Biochemist: The binder covers a patch of strands and loops on a PLAT domain-containing protein from Gammaproteobacteria.

The target sequence is MQFTHSHYIGTGVNHDNEQFEGKLTISNLSSTGTQSMHYICQRISDGEKVHEELALLTTNENGDKTLHLHMEELPSITIHTLATHDDALWTYSYTGTGQLEGFNSELVFEWNERKVKYLHRWAVNDEVSDKSWCLLEPVNVPDTDVSLSLTLSNNQ

The starting design, an 87-residue minibinder, is KKYTPKQLLKKWIRAMRRRAAREPGSASAFDMIKSMSPEELKENFKEFLKEMKENGVDITEDDEDDALEALEKAIDEGTLIFVDLSQ

In silico complex, binder last:
């Protein structure tokens, strides 16, 4: 289970019902399939960066597929484990402990060919539910300026 | 610049995260917020709104009332420390 492209861009709606542009950058970190993911969201109405996350997608010593997520909103790295998947649906799940007791999170990648819907689902002391999503498409961009070239090209 | 009540809450929480990051030791915004009473949280948020108005942000009396109502709801629901999660 791996991302097939290095750069994705799309639009989505966050938990506050604000439209945003999402940019996802994937890097291959090893020949064994470890990837990094950098995801930035900018609110469309004013261009403000409203979210940023960095993750490692790897395999632990027990063979579990894991996603190690950092974002400023949480006090620690959250390790999501691949809980369910089928041909086009990857669900990484985290159950909070300690400071995060009662927080439950799912990071969902829903694939349609090369396109992916990135869905954040979570809850605090409640049933996990959809909070935000972004519909991402692969793009080809110059190495020097990813943010400005996304209107110029599509696949090659 | 004008912000919604939720945006004002998020900016306040982000400011508390920056303050927590500057504290010696390992205190987090989670720890700071959990250590404060509802009254302390409201007073701290009112001070934040005052500072934003002094810096030229357009916050009407109705905007402030709506933002305080949103804060009270988040406190009552136990979700304040996660209000910053927009994703």
């Amino acid at each position: 289970m791996q991302f097939t492209h290095s750069h994705y861009i799309g639009t989505g709606v966050n938990h506050d019902n604000e439209q945003f542009e999402g940019k996802l950058t994937i890097s291959n970190l090893s020949s064994t399939g470890t990837q990094s993911m950098h995801y930035i969201c900018q609110r469309i109405s004013d261009g403000e960066k409203v979210h940023e996350e960095l993750a490692l997608l790897t395999t632990n010593e027990n063979g579990d597929k894991t996603l190690h997520l950092h974002m400023e909103e949480l006090p620690s790295i959250t390790i999501h484990t691949l809980a369910t998947h089928d041909d086009a649906l990857w669900t990484y799940s985290y159950t909070g402990t300690g400071q995060l007791e009662g927080f439950n999170s799912e990071l969902v990648f829903e694939w349609n060919e090369r396109k992916v819907k990135y869905l954040h689902r979570w809850a605090v002391n409640d049933e996990v539910s959809d909070k935000s999503w972004c519909l991402l498409e692969p793009v080809n961009v110059p190495d020097t300026d990813v943010s400005l070239s996304l209107t110029l090209s599509n696949n090659q | 610049k004008k912000y919604t009540p939720k945006q004002l809450l998020k900016k306040w929480i982000r400011a508390m995260r920056r303050r927590a990051a500057r504290e010696p030791g390992s205190a987090s915004a989670f720890d700071m917020i959990k250590s404060m009473s509802p009254e302390e949280l409201k007073e701290n948020f009112k001070e934040f709104l005052k500072e934003m108005k002094e810096n030229g942000v357009d916050i009407t009396e109705d905007d402030e009332d709506d933002a305080l109502e949103a804060l009270e709801k988040a406190i009552d629901e136990g979700t304040l420390i996660f209000v910053d999660l927009s994703q």

What does that surface offer?

Structural biologist: One side is charged, with the target's Asp16, Glu18, Arg43 and Glu48, and faces binder helix 1. The other is largely hydrophobic, with the target's Leu74, Pro75, Leu100, Phe103, Trp122 and Val124 beside acidic Glu73, and meets helices 2 and 5 and the tail. Every structure here, and every gain, loss or tie, is computed rather than measured.

Biochemist: What happens with R14Q in helix 1 and L85E in the tail?

Structural biologist: The pair comes out far behind in the prediction and is dropped. The binder's Arg14 only grazed the target's Glu48, but Leu85 lay against Glu73, Leu74, Phe103 and Trp122. The variant cannot be placed reliably. A carboxylate among hydrophobic groups and beside Glu73 is a plausible cause, though the edits aren't separated.

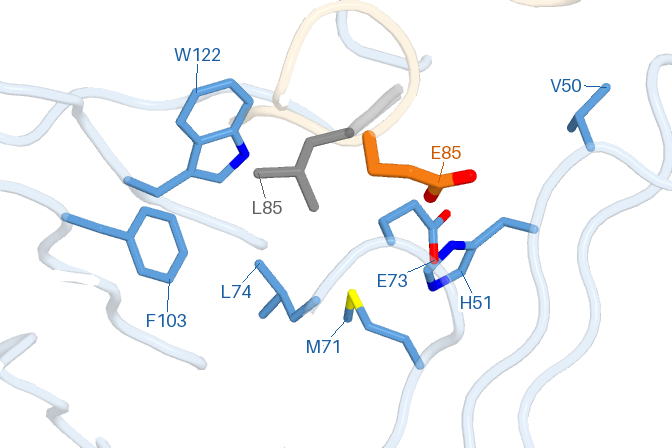
L85E, with the variant laid onto the earlier pose, near target Glu73, Leu74, Phe103 and Trp122; close-ups show old side chains gray, new ones orange and target residues blue. These views use one predicted model apiece and draw its polar contacts as dashes; a bond that most other predictions lack is treated as absent in the text.

Biochemist: And Q7D, in helix 1?

Structural biologist: The prediction is about level, so the starting design remains the incumbent. Gln7 hydrogen-bonded to the target's Glu18. Aspartate forms a salt bridge with Arg43 but puts its negative charge near Glu18, and those effects may cancel.

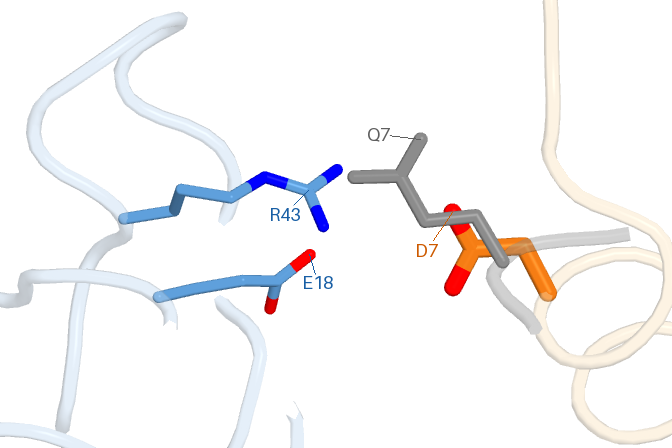
Q7D with target Glu18 and Arg43.

Biochemist: How about L85R with Q87S, both in the tail?

Structural biologist: They make no real predicted difference and aren't kept. Arg85 retains the target's Glu73 and Trp122, exchanging Leu74 and Phe103 for Met71. Ser87 rests on His51 and His120 as glutamine did, but trades a hydrogen bond to Ser132 for a backbone one to Trp122. Arginine's long aliphatic stem may substitute passably for leucine.

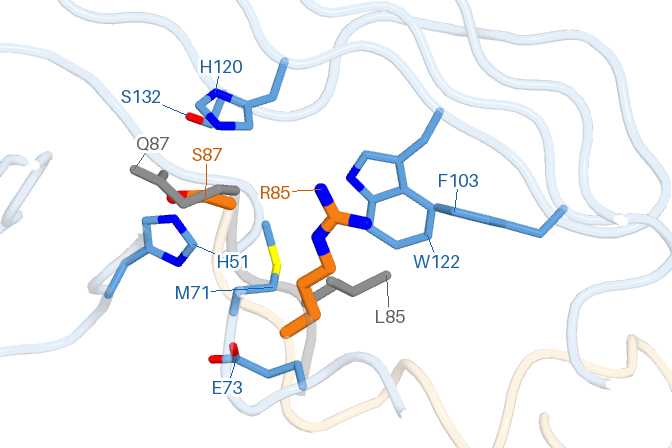
L85R and Q87S with target His51, Met71, Glu73, His120 and Trp122.

Biochemist: What of F30Y in helix 2, together with L85V?

Structural biologist: This step ties in the prediction, and the incumbent stays. Phe30 covered the target's Leu74, Pro75 and Leu100; tyrosine keeps Pro75 and meets Gln99, hydrogen-bonding to its backbone. The shorter Val85 packs only against Trp122. New polar contacts may offset the lost hydrophobic ones.

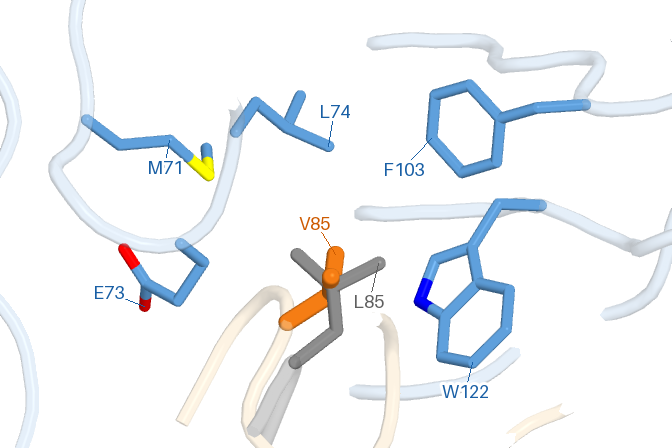
L85V with target Glu73, Leu74, Phe103 and Trp122.

Biochemist: Take E43K in helix 3 and F82Y in helix 5.

Structural biologist: They are predicted to stabilize the complex, and both enter the incumbent. Binder residue 43 has no lasting target contact either way, and Tyr82 sits on the target's Leu74, Leu100, Phe103 and Val124 just as phenylalanine did. The contacts don't explain the gain.

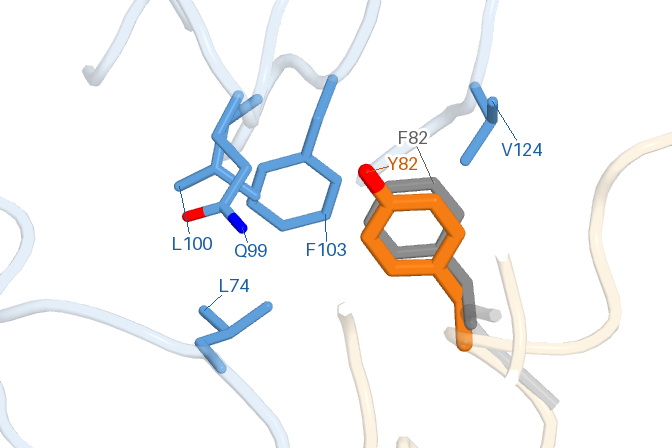
F82Y with target Leu74, Leu100, Phe103 and Val124.

Biochemist: What do F30L and the loop edit G78K do?

Structural biologist: They come out behind in the prediction and are discarded. In this incumbent, Phe30 spans the target's Pro75, Gln99 and Leu100, whereas leucine reaches only Gln99. Residue 78 just brushes Val124 before and after. Lost hydrophobic cover could be responsible, but so could replacing a flexible glycine.

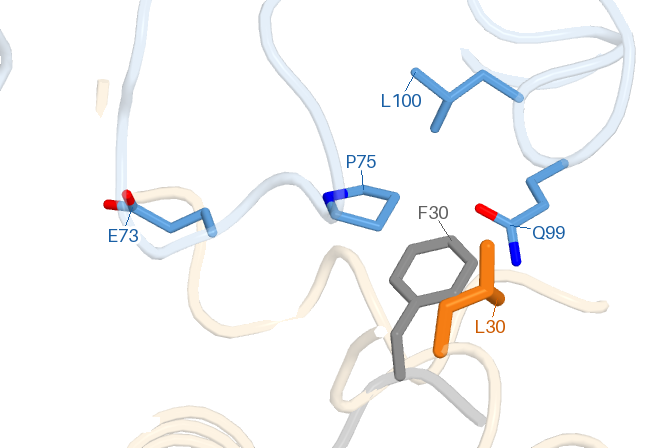
F30L with target Pro75, Gln99 and Leu100.

Biochemist: And S86G alone, in the tail?

Structural biologist: It comes out ahead in the prediction and is carried forward. Ser86 had only glancing contacts, including the target's His15 and His51. Gly86 makes backbone hydrogen bonds to Glu73 and Ser132, while neighboring Gln87 lets go of Ser132 and gains Cys41. Glycine permits backbone angles that serine disfavors, which probably lets the tail settle closer.

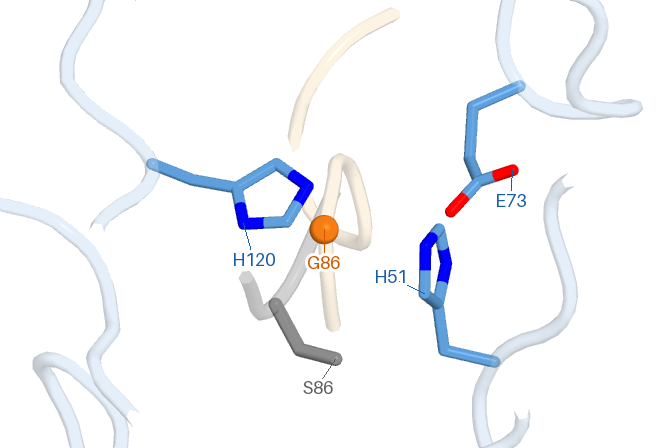
S86G, with the old binder laid onto the new pose, near target His51, Glu73 and His120.

Biochemist: How do F30W and Q87M fare?

Structural biologist: Together they are predicted to destabilize the complex, so neither stays. Trp30 touches the same target residues as phenylalanine. Met87 leaves glutamine's site on Asn14, Phe20 and Cys41 for His51, Met71, His120 and Trp122. Meanwhile, the binder's Asp31 loses its hydrogen bond to Gln99, and Tyr82 loses Trp122. The new side chains may be disturbing their neighbors.

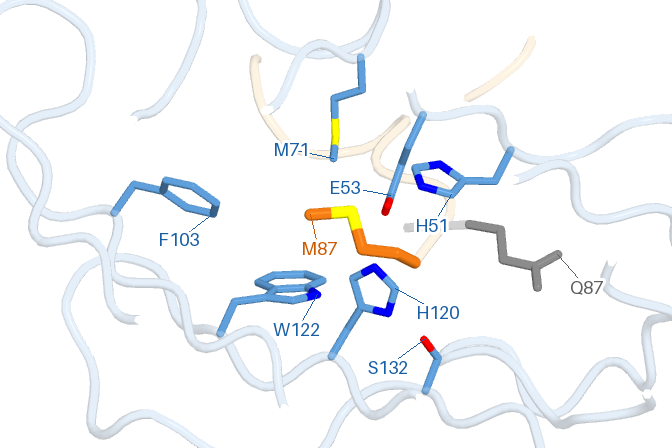
Q87M with target His51, Met71, His120 and Trp122.

Biochemist: What about Q7Y with Q87E?

Structural biologist: That variant falls far behind in the prediction and is set aside. Gln7 hydrogen-bonded to the target's Glu18 and leaned on Arg43; tyrosine finds no stable partner. Glu87 hydrogen-bonds to Asn14 but brings negative charge near Asp16 and Glu18, and Gly86 loses its bond to Glu73. Lost contact and repulsion could both contribute.

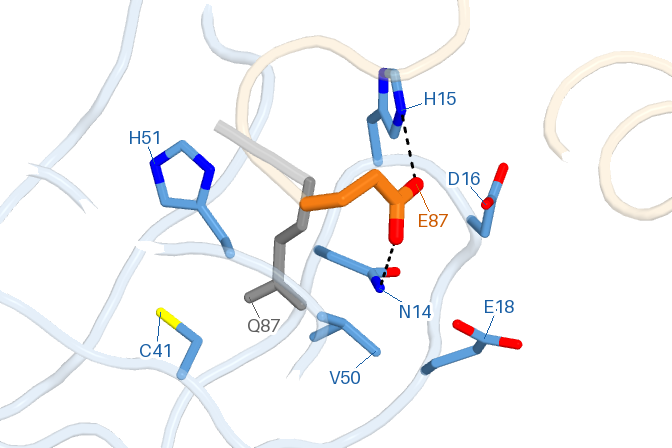
Q87E with target Asn14, Asp16, Glu18, Val50 and His51.

Biochemist: Suppose Y82F is combined with Q87S.

Structural biologist: The predicted effect is destabilizing, and the incumbent holds. Phe82 keeps all of tyrosine's target partners. Ser87 stays on Asn14 and Phe20, hydrogen-bonding to the former, but no longer reaches Cys41. Both comparisons at position 82 have favored the design with tyrosine, though each involved another edit.

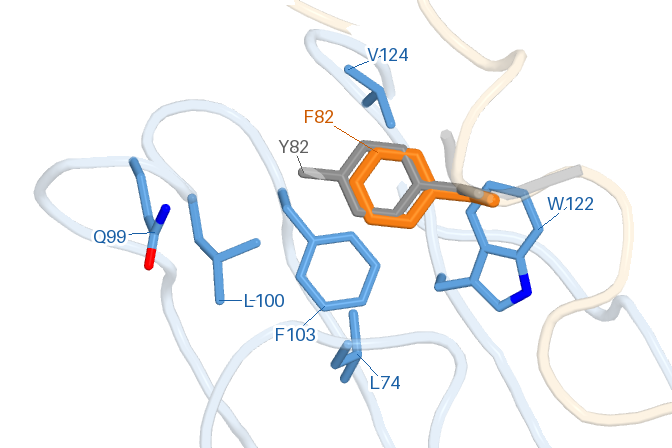
Y82F with target Leu74, Leu100, Phe103, Trp122 and Val124.

Biochemist: And F30L with D84A, in helix 5?

Structural biologist: They are predicted to destabilize the complex greatly and aren't retained. Leu30 again gives up the target's Pro75 and Leu100. Ala84 removes a negative charge near Glu73, which might seem helpful, but hardly contacts it, and Gly86 loses its bond there. Both designs with Leu30 trail, suggesting that a ring suits this position.

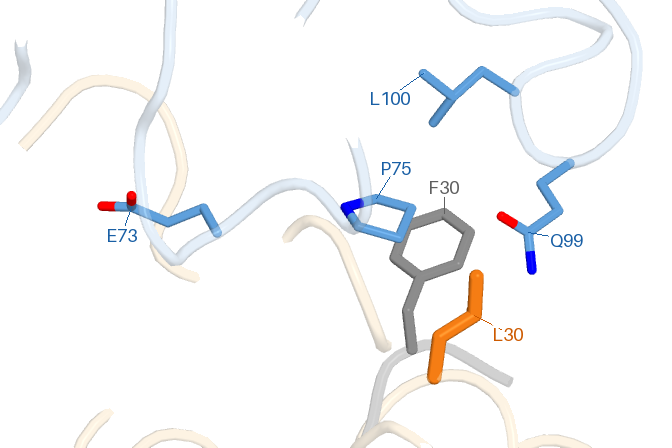
F30L with target Glu73, Pro75, Gln99 and Leu100.

Biochemist: What comes of K6N in helix 1, paired with L85V?

Structural biologist: The pair comes out ahead in the prediction and joins the incumbent. Asn6 replaces lysine's salt bridge to the target's Asp16 with hydrogen bonds to His15 and Asp16. Val85 sheds leucine's contacts with Met71, Glu73 and Phe103, keeps Leu74 and Trp122, and adds a backbone hydrogen bond to Trp122.

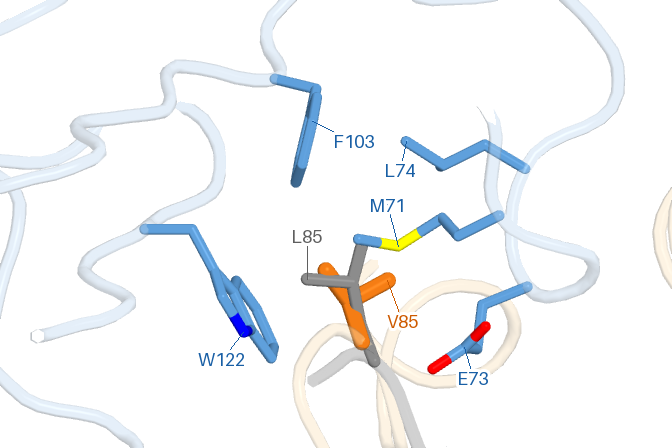
L85V with target Met71, Glu73, Leu74, Phe103 and Trp122.

Biochemist: What does the reversal V85L do by itself?

Structural biologist: It comes out behind in the prediction, so valine stays. Leucine regains its broader packing but loses the backbone bond to the target's Trp122, and the binder's Asn6 and Lys10 lose their bonds to His15. This isolates a preference for valine here, perhaps because it seats the backbone better. Its earlier tie came with Tyr30, before the incumbent had Gly86.

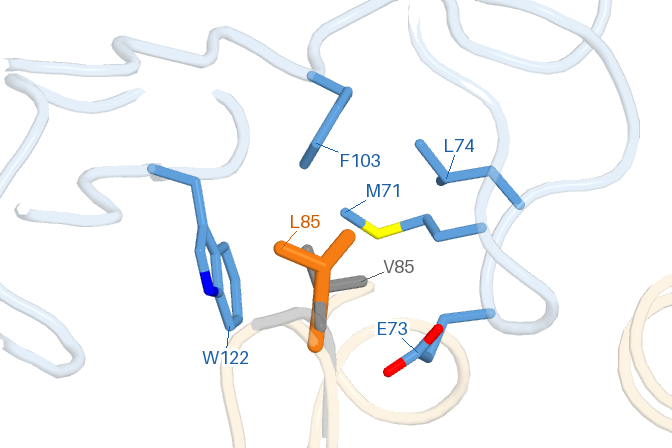
V85L with target Met71, Glu73, Leu74, Phe103 and Trp122.

Biochemist: How does helix 1 respond to Q7I and K11N?

Structural biologist: These are predicted to stabilize the complex, and both are adopted. Ile7 lies against the target's Asp16 and Glu18, without glutamine's hydrogen bond. Lys11, by now close to the like-charged Arg43, becomes an asparagine that hydrogen-bonds to it. The binder's Lys10 also regains a salt bridge with Glu18. Relieved repulsion is a reasonable explanation, though neither edit is isolated.

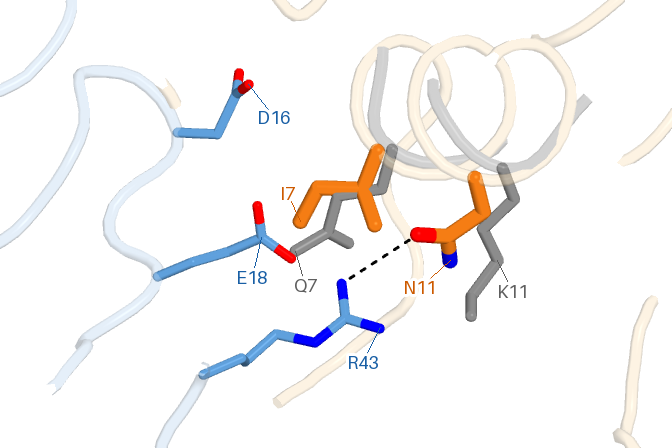
Q7I and K11N with target Asp16, Glu18 and Arg43.

Biochemist: And I7Y with N11E, at those same positions?

Structural biologist: The prediction puts them far behind, and the incumbent is unchanged. Tyr7 keeps the target's Glu18 but loses Asp16. Glu11 turns the hydrogen bond to Arg43 into a salt bridge, yet the tail rearranges and Gly86 loses its bond to Glu73. Both designs with Tyr7 trail badly, so its bulk may be the problem.

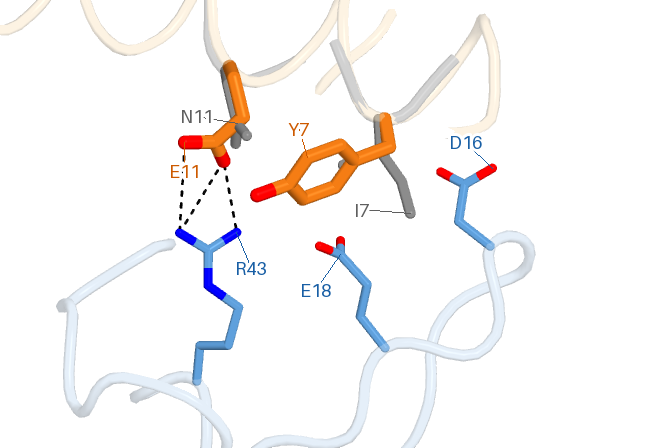
I7Y and N11E with target Asp16, Glu18 and Arg43.

Biochemist: What about V83Q, in helix 5?

Structural biologist: It is essentially neutral in the prediction and isn't kept. Valine and glutamine both merely skim the target's Trp122, so this side chain probably contributes little.

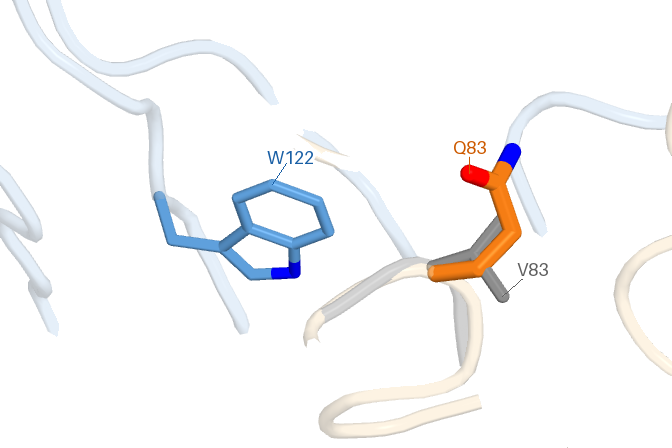
V83Q with target Trp122.

Biochemist: Which design is best overall?

Structural biologist: The one carrying K6N, Q7I, K11N, E43K, F82Y, L85V and S86G. It comes out far ahead of the start in the prediction, with a confidently modelled interface.

Its sequence is KKYTPNILLKNWIRAMRRRAAREPGSASAFDMIKSMSPEELKKNFKEFLKEMKENGVDITEDDEDDALEALEKAIDEGTLIYVDVGQ

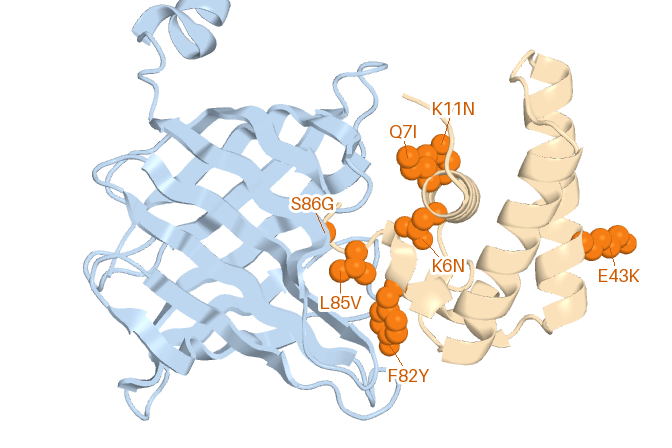
The whole final complex, with the target pale blue, the binder pale orange and side chains that differ from the start as orange spheres.

Biochemist: So what does this target want from a binder?

Structural biologist: On the hydrophobic side, the predictions favor aromatic rings: Phe30 on the target's Pro75 and Leu100, and Tyr82 across Leu74, Leu100, Phe103, Trp122 and Val124. In the tail they favor compact Val85 and flexible Gly86, whose backbones bond to Trp122, Glu73 and Ser132. Those two preferences have the cleanest support, from single edits.

On the charged side, they favor Lys10 bridging the target's Asp16 and Glu18, with neutral Asn6 and Ile7 alongside and Asn11 facing Arg43. The binder's Arg14, Arg17 and Arg18 hydrogen-bond to the target's backbone, and Arg18 also pairs with Glu48.

They disfavor leucine in place of Val85 and, on evidence from paired edits only, leucine at 30, tyrosine at 7 and glutamate at 85 or 87, near the target's acids. Broader packing or a new salt bridge alone doesn't ensure a predicted gain, and the tail's backbone bonds appear worth protecting.